The target was a MobA-like NTP transferase domain-containing protein.

Its sequence: MGTPKPMLRIGNQTFLEHAIFTLKRGGCERVLVCLPDKHGPLAAKTLQSGGHVIQNTDPEKGPISSLQVGIKHLMPEIEGVLFCPVDYPLIKVKTVQKLVDHFQKTDAPLTFPVFKNERGHPVIFHRKLFGKLLEDDLPEGARTVVLENLSHAHPVNTEDSGVVIDIDDMATYRQHFPDEYRNRFSAR

The starting minibinder: RLTFREYSRLFYEDQRRRRGRRDDDDEEDFDIDDFIDFLLRRGATEEEFDYVFFGDDDDFYLNQLRR

Modelled complex:
Amino acid sequence: MGTPKPMLRIGNQTFLEHAIFTLKRGGCERVLVCLPDKHGPLAAKTLQSGGHVIQNTDPEKGPISSLQVGIKHLMPEIEGVLFCPVDYPLIKVKTVQKLVDHFQKTDAPLTFPVFKNERGHPVIFHRKLFGKLLEDDLPEGARTVVLENLSHAHPVNTEDSGVVIDIDDMATYRQHFPDEYRNRFSAR
Amino acid sequence: RLTFREYSRLFYEDQRRRRGRRDDDDEEDFDIDDFIDFLLRRGATEEEFDYVFFGDDDDFYLNQLRR
């Protein structure tokens, strides 16, 4: 298990449980969770939450390697993949619903949320981009593919600031989840 | 400062000591609340928690999602 970040709490759920819940309620038929190990507490939590575990043995190659493994596990009839890091716990279900709806109604290679001119997560890649995403020499990983396709992308405006708020350190966690922080991390 | 991996090793050693014998299911029985309590007993500060949860190598628990 890399770090215990997916086990941080939002309310009564871990970030991992919450991410799976949010994406399923948002319209994702099947949630694939890419882990370095197929066994252990994160894998068990994924299965308990109705997600599916796939193994990435080379996670140090960056987020693109996990996305590539995920794409290789998709059934042929799948029209797109929604990519969402676990450290965006503030994304709302309705935001995911809106993104999935827009993806279904357009033929755009990319669909992503925009909050106050900032591009956020999750990002939906149409299957027409899967070949490009699977290339070995992407200088900036998935970002290379995103930048090359911006002119044909479908940005979706949202008032959900959660699409741009990643929890990257303990201070940011305390700021957004003060009760959860106090309950678990404060010395008594 | 210790990484998550280093603290995990110390945590499992402490768990074995408390149980009196090694439990073959240690990793499947991992409890994040017990782990955090262990670190607090060792005097862990916010800085140490920050390094454990966020400061190790590349942290790539990425959700792969399909529509």
């Amino acid at each position: 298990m890399g770090t215990p970040k997916p086990m941080l709490r939002i309310g009564n759920q871990t970030f991992l449980e919450h991410a799976i819940f949010t994406l399923k309620r948002g319209g994702c038929e099947r949630v694939l969770v890419c882990l370095p190990d197929k066994h252990g507490p994160l894998a068990a939590k994924t299965l308990q939450s109705g997600g599916h575990v796939i193994q990435n043995t080379d996670p140090e190659k960056g987020p693109i390697s996990s996305l590539q493994v995920g794409i290789k596990h998709l059934m042929p009839e799948i029209e797109g993949v929604l990519f969402c890091p676990v450290d965006y716990p503030l994304i709302k279900v309705k935001t995911v619903q809106k993104l999935v709806d827009h993806f279904q109604k357009t033929d755009a290679p990319l669909t992503f949320p925009v909050f106050k001119n900032e591009r956020g997560h999750p990002v939906i890649f149409h299957r027409k981009l899967f070949g490009k995403l699977l290339e070995d020499d992407l200088p900036e990983g998935a970002r290379t593919v995103v930048l090359e396709n911006l002119s044909h992308a479908h940005p979706v405006n949202t008032e959900d600031s959660g699409v741009v708020i990643d929890i990257d350190d303990m201070a940011t966690y305390r700021q957004h989840f003060p009760d959860e922080y106090r309950n678990r991390f404060s010395a008594r | 400062r210790l990484t998550f991996r280093e603290y995990s090793r110390l945590f499992y050693e402490d768990q074995r000591r408390r149980r009196g014998r090694r439990d073959d299911d240690d990793e499947e029985d991992f409890d994040i609340d017990d782990f955090i309590d262990f670190l607090l007993r060792r005097g862990a500060t916010e800085e140490e928690f920050d390094y454990v949860f966020f400061g190790d190598d590349d942290d790539f628990y990425l959700n792969q999602l399909r529509r």

Every structure and binding outcome here came from prediction, and none was measured.

The first design carried the binder replacements E27D, F53R and F54Y. Loop residue E27 had grazed target P41, while F53, in the third helix, and F54, just beyond it, had shared target L8 and M170. Now, with these replacements, predicted binding got far worse. No reliable pose emerged, perhaps because arginine suited that hydrophobic patch poorly. The starting binder remained the reference, the best design so far.

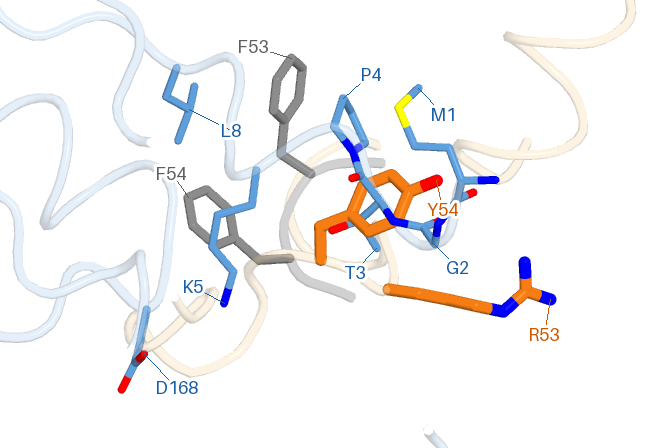
F53R and F54Y on the earlier pose near target P4, K5 and L8, with old side chains gray, new ones orange and target residues blue. Each close-up shows one of several predicted models, with close polar atoms joined by dashes; a bond that most other predictions lack is treated as absent in the text.

Next came Y61L, L62F and N63L in the binder's strand, where Y61 had touched target V86, L62 had met F83, and N63 had brushed L32 and C84. This design came out likely on par with the reference and was set aside. The pose shifted, putting F62 against target A19, I20 and L23, but the added packing brought no evident advantage.

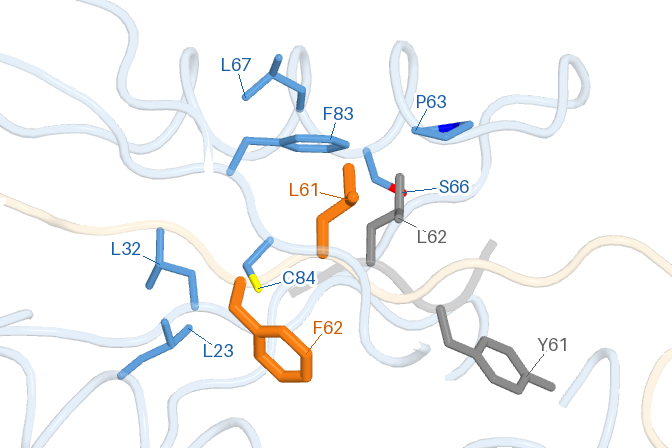
Y61L and L62F near target L23, P63 and F83, with the old binder laid onto the new pose.

F4L, L62V and Q64K changed first-helix F4, which had rested on target M1, T3 and P4, and strand residues beside target F83 and L32. When they were introduced, the modelled complex was far weaker. The binder could not be placed confidently; shrinking two hydrophobic side chains may have loosened both ends.

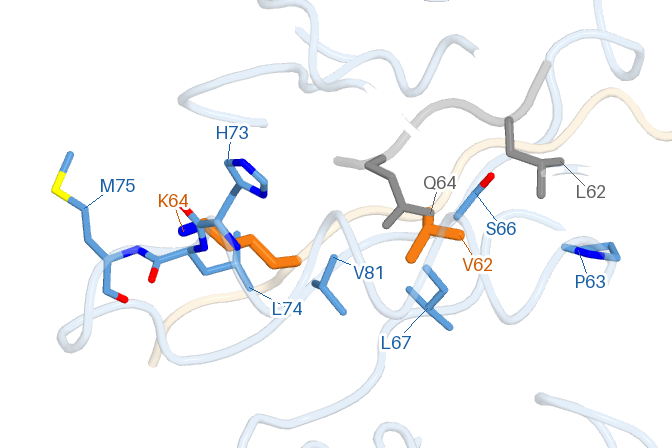
L62V and Q64K on the earlier pose, near target S66, L67 and L74.

D33K, I36N and R67D followed. In the second helix, D33 had formed a salt bridge with target R184, and I36 had leaned on R184 and F185; terminal R67 had skimmed target F103 and Q104. Introduced into the binder, these replacements severely compromised predicted affinity. No dependable pose remained, plausibly through charge repulsion and lost hydrophobic packing.

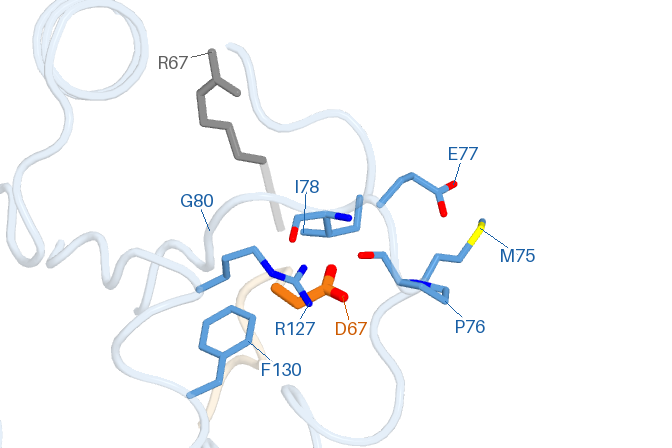
R67D on the earlier pose, near target E77, I78 and R127.

D33S, D37L and E46Q altered that same bridge, a second-helix residue without a steady partner, and third-helix E46, which had paired with target R174 and hydrogen-bonded to Y181. For the modelled complex, this was an affinity-reducing change. S33 and Q46 made only glancing contacts and L37 no lasting one, suggesting that one or both salt bridges mattered.

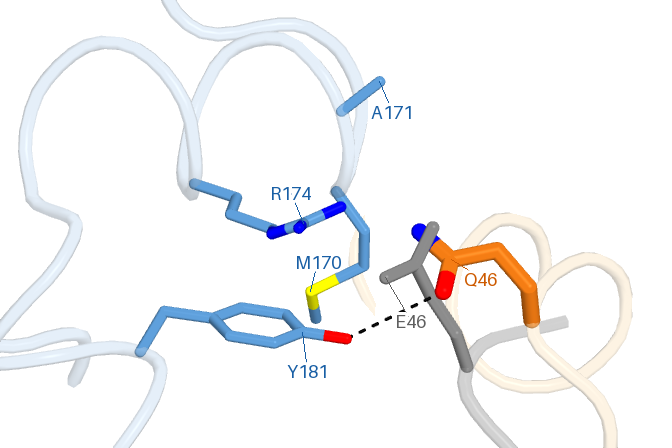
E46Q beside target M170, R174 and Y181.

I32L, Y61L and L62F replaced residues that had touched target M7, V86 and F83, respectively. Computed affinity stood about level with that of the reference, which was retained. L32, in the second helix, reached target M7 and R184, L61 met V33, and F62 lay on S66 and F83, apparently trading comparable contacts.

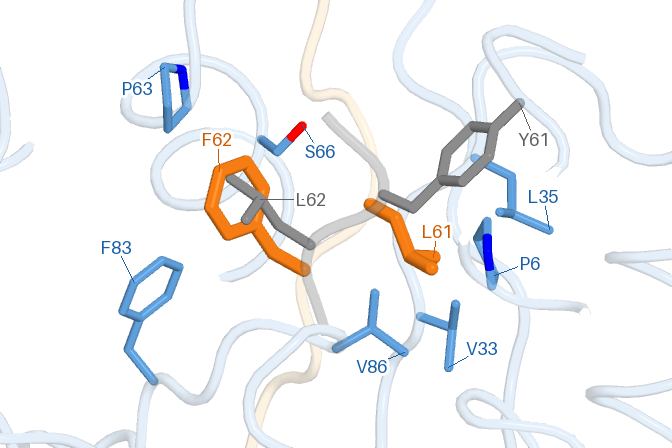
Y61L and L62F among target V33, S66, F83 and V86.

I32F, E46R and Y61G revisited the binder's contacts with target M7, R174 and V86. Here, predicted binding got much worse, with no convincing pose. Arginine may have repelled target R174, and glycine may have left the strand too flexible.

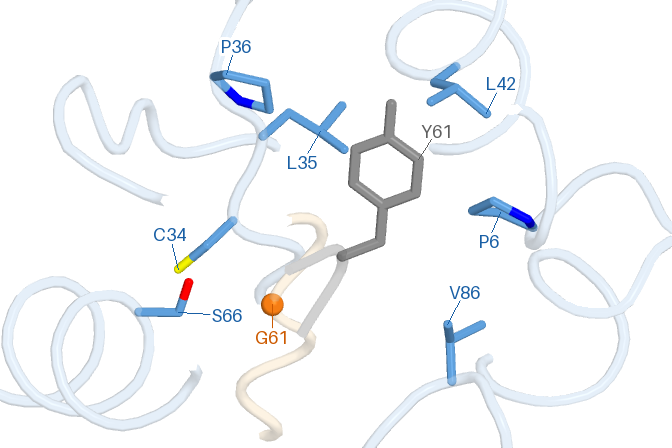
Y61G near target P6, L35 and V86.

Then came D50T, D59F and Q64E. Third-helix D50 had contacted target D169 and M170, while loop residue D59 and strand residue Q64 had only brushed target T3 and L32. This binder was predicted to be tighter and became the reference, carrying all three replacements forward. T50 kept a hydrogen bond to the backbone of target M170. F59 nestled among target P6, L35, L42 and V86, and E64 formed a salt bridge with target R30; both also gained backbone hydrogen bonds. Hydrophobic burial and charge pairing probably helped seat the strand, though their contributions could not be separated.

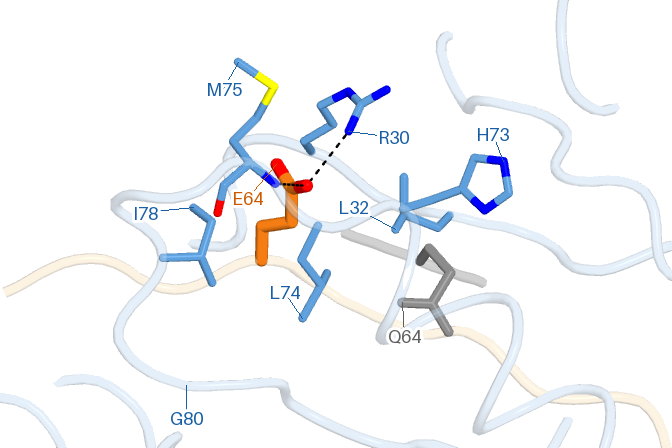
Q64E near target R30, L74 and I78, with the old binder laid onto the new pose.

I36Y, F54N and F60Q were made on that reference. I36 had touched target R184 and F185, F54 had covered K5, L8 and I167 through M170, and strand residue F60 had met S66, L67 and F83. When these were introduced, the predicted complex was much weaker and lacked a trustworthy pose. Polar amides were probably poor substitutes for well-packed rings.

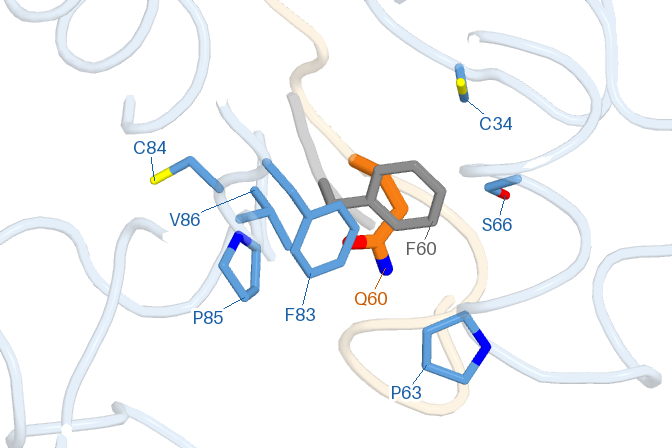
F60Q beside target P63, S66 and F83.

F54I, E64R and L65G changed the same loop phenylalanine, the partner of target R30, and a strand leucine that had lain against target L82, V100, F103 and I124. Together they gave a badly compromised computed affinity, and the binder's placement was uncertain. Charge reversal or lost packing at either hydrophobic site could have been responsible.

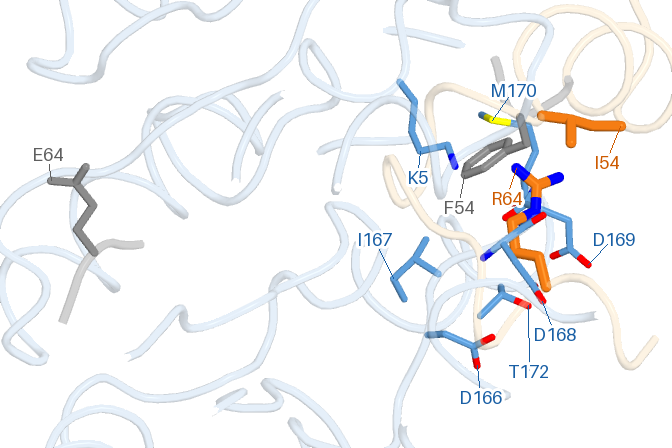
F54I and E64R on the earlier pose, with target K5 and I167 through M170.

In the design with E27D, L40R and F59R, E27 had lacked a steady partner, second-helix L40 had touched target F185, and F59 had occupied the patch around target L35. For the complex, this was predicted to reduce affinity. Both arginines hydrogen-bonded to the target's backbone, but R59 no longer packed against target L35, L42 or V86. The polar bonds apparently did not repay the lost hydrophobic contact.

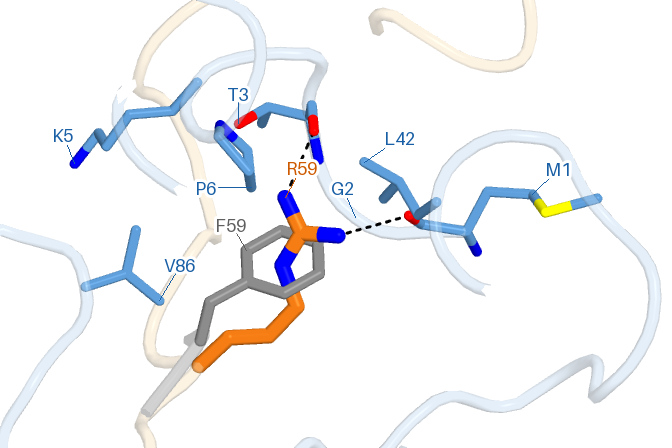
F59R among target T3, P6, L42 and V86.

F60Y, Y61L and N63T all lay in the strand. F60 had touched target S66, L67 and F83; Y61 had faced a pocket including A19, L23 and V33; and N63 had met L23, C28, V31 and L82. Predicted affinity stood above that of the reference, so this design took its place. Y60 made a backbone hydrogen bond with target C34, L61 added contact with I20, and T63 kept the backbone pairing with L82. Threonine's preference for strands may have helped, as may a better fit of the other two side chains.

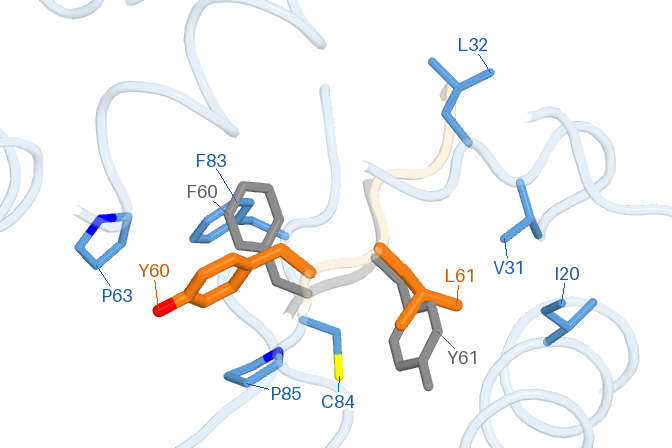
F60Y and Y61L near target I20, V31, P63 and F83.

Next were I36L, D57G and L65F. I36 had rested on target R184 and F185, loop residue D57 had hydrogen-bonded to target T3, and L65 had occupied the pocket by target V100. Now, expected binding got far worse. L36 and F65 kept their predecessors' partners, but G57 lost the bond to T3, and E64 its backbone bond to target R30. A looser loop or crowded pocket was possible, though the contacts hardly explained so large a drop.

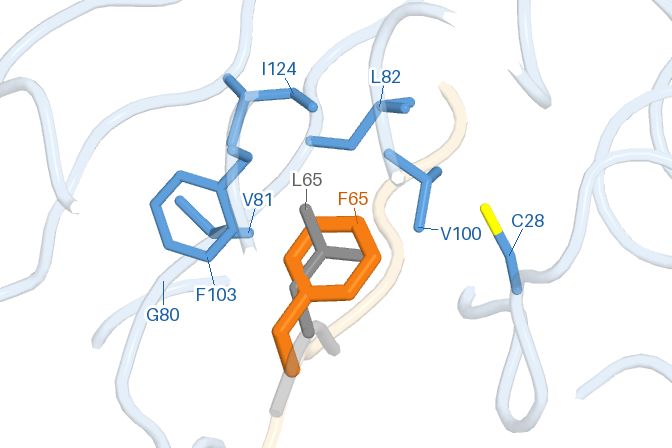
L65F among target L82, V100, F103 and I124.

F4M, D57E and E64Y changed two residues that had held the target's N-terminal segment, plus the partner of target R30. This binder was predicted to be far looser than the reference. E57 still bonded to target T3, but M4 made only slight contact, and Y64 left R30 while packing against target L32, G70 and L74. Losing the ring at position 4 or the pairing with R30 probably outweighed the new packing.

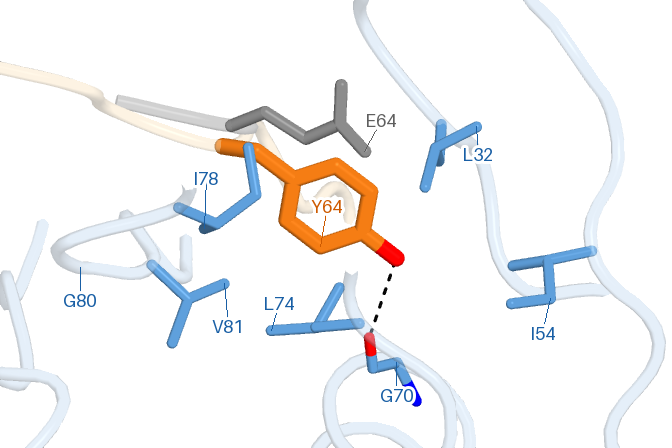
E64Y near target L32, G70, L74 and I78.

E46D, F49M and F53N reworked the third helix, where E46 had paired with target R174, F49 had touched M170 and F185, and F53 had touched P4, L8 and F185. When they were introduced, the computed complex was far weaker, without a credible pose. This face probably needed its rings, glutamate's longer reach, or both.

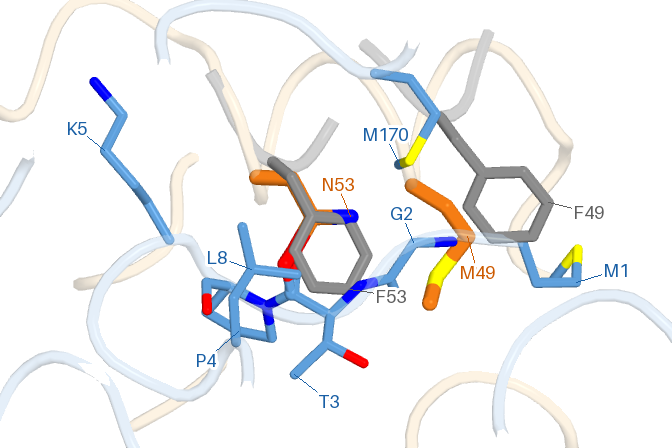
F49M and F53N near target P4, L8 and M170.

F54D, G55S and D57N altered the following loop, where F54 had covered target K5, L8 and I167 through M170, G55 had grazed T3, and D57 had bonded to it. Introduced into the binder, they lowered predicted affinity. D54 and S55 scarcely reached the target, and N57 touched T3 without the hydrogen bond. Aspartate likely fitted poorly beside the target's acidic D168 and D169.

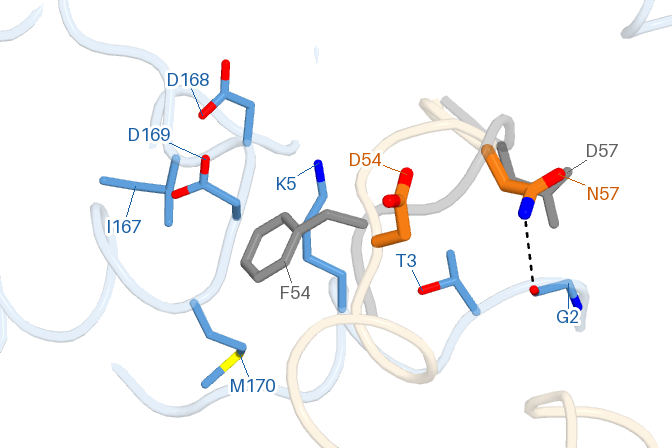
F54D and D57N near target T3, K5, D168 and D169.

L40V, F54Y and L61A changed residues that had lain on target F185, the patch around I167, and the pocket around L23. For the modelled complex, this was an affinity-reducing change. V40 and Y54 preserved the earlier contacts, whereas A61 kept only its backbone bond to target C84. The emptied pocket seemed the likeliest cause, though L61A was never tested alone.

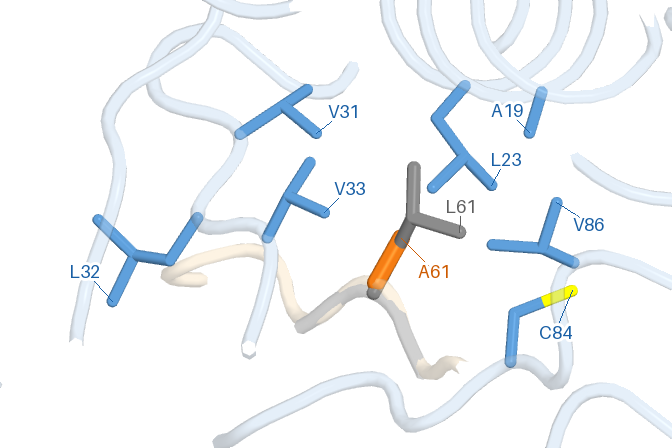
L61A among target A19, L23, V31 and V33.

The best design overall therefore combined D50T, D59F, F60Y, Y61L, N63T and Q64E. It had a confidently modelled interface and was predicted to bind far better than the start.

Its sequence: RLTFREYSRLFYEDQRRRRGRRDDDDEEDFDIDDFIDFLLRRGATEEEFTYVFFGDDDFYLLTELRR

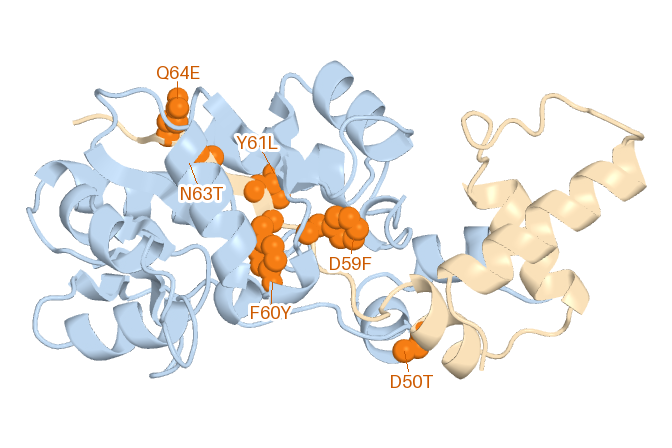
The final complex, with the target pale blue, the binder pale orange and side chains differing from the start as orange spheres.

So what did this target want? The predictions favored a binder strand at positions 60 to 65 that paired its backbone with target strands on both sides. Along and beside it, they favored hydrophobic F59, an aromatic at 60, pocket-filling leucines at 61, 62 and 65, threonine at 63, and glutamate at 64 facing target R30. Elsewhere, they favored phenylalanines at 4, 49, 53 and 54, aliphatic residues at 36 and 40 against target F185, aspartate at 57 beside target T3, and acids at 33 and 46 facing target R184 and R174.

Because replacements always came in groups, these individual preferences remained inferences. Designs fared worse in prediction when they put charged or amide side chains in place of hydrophobic anchors, neutralized or reversed the acids facing target arginines, or cut packed strand residues down to alanine or glycine.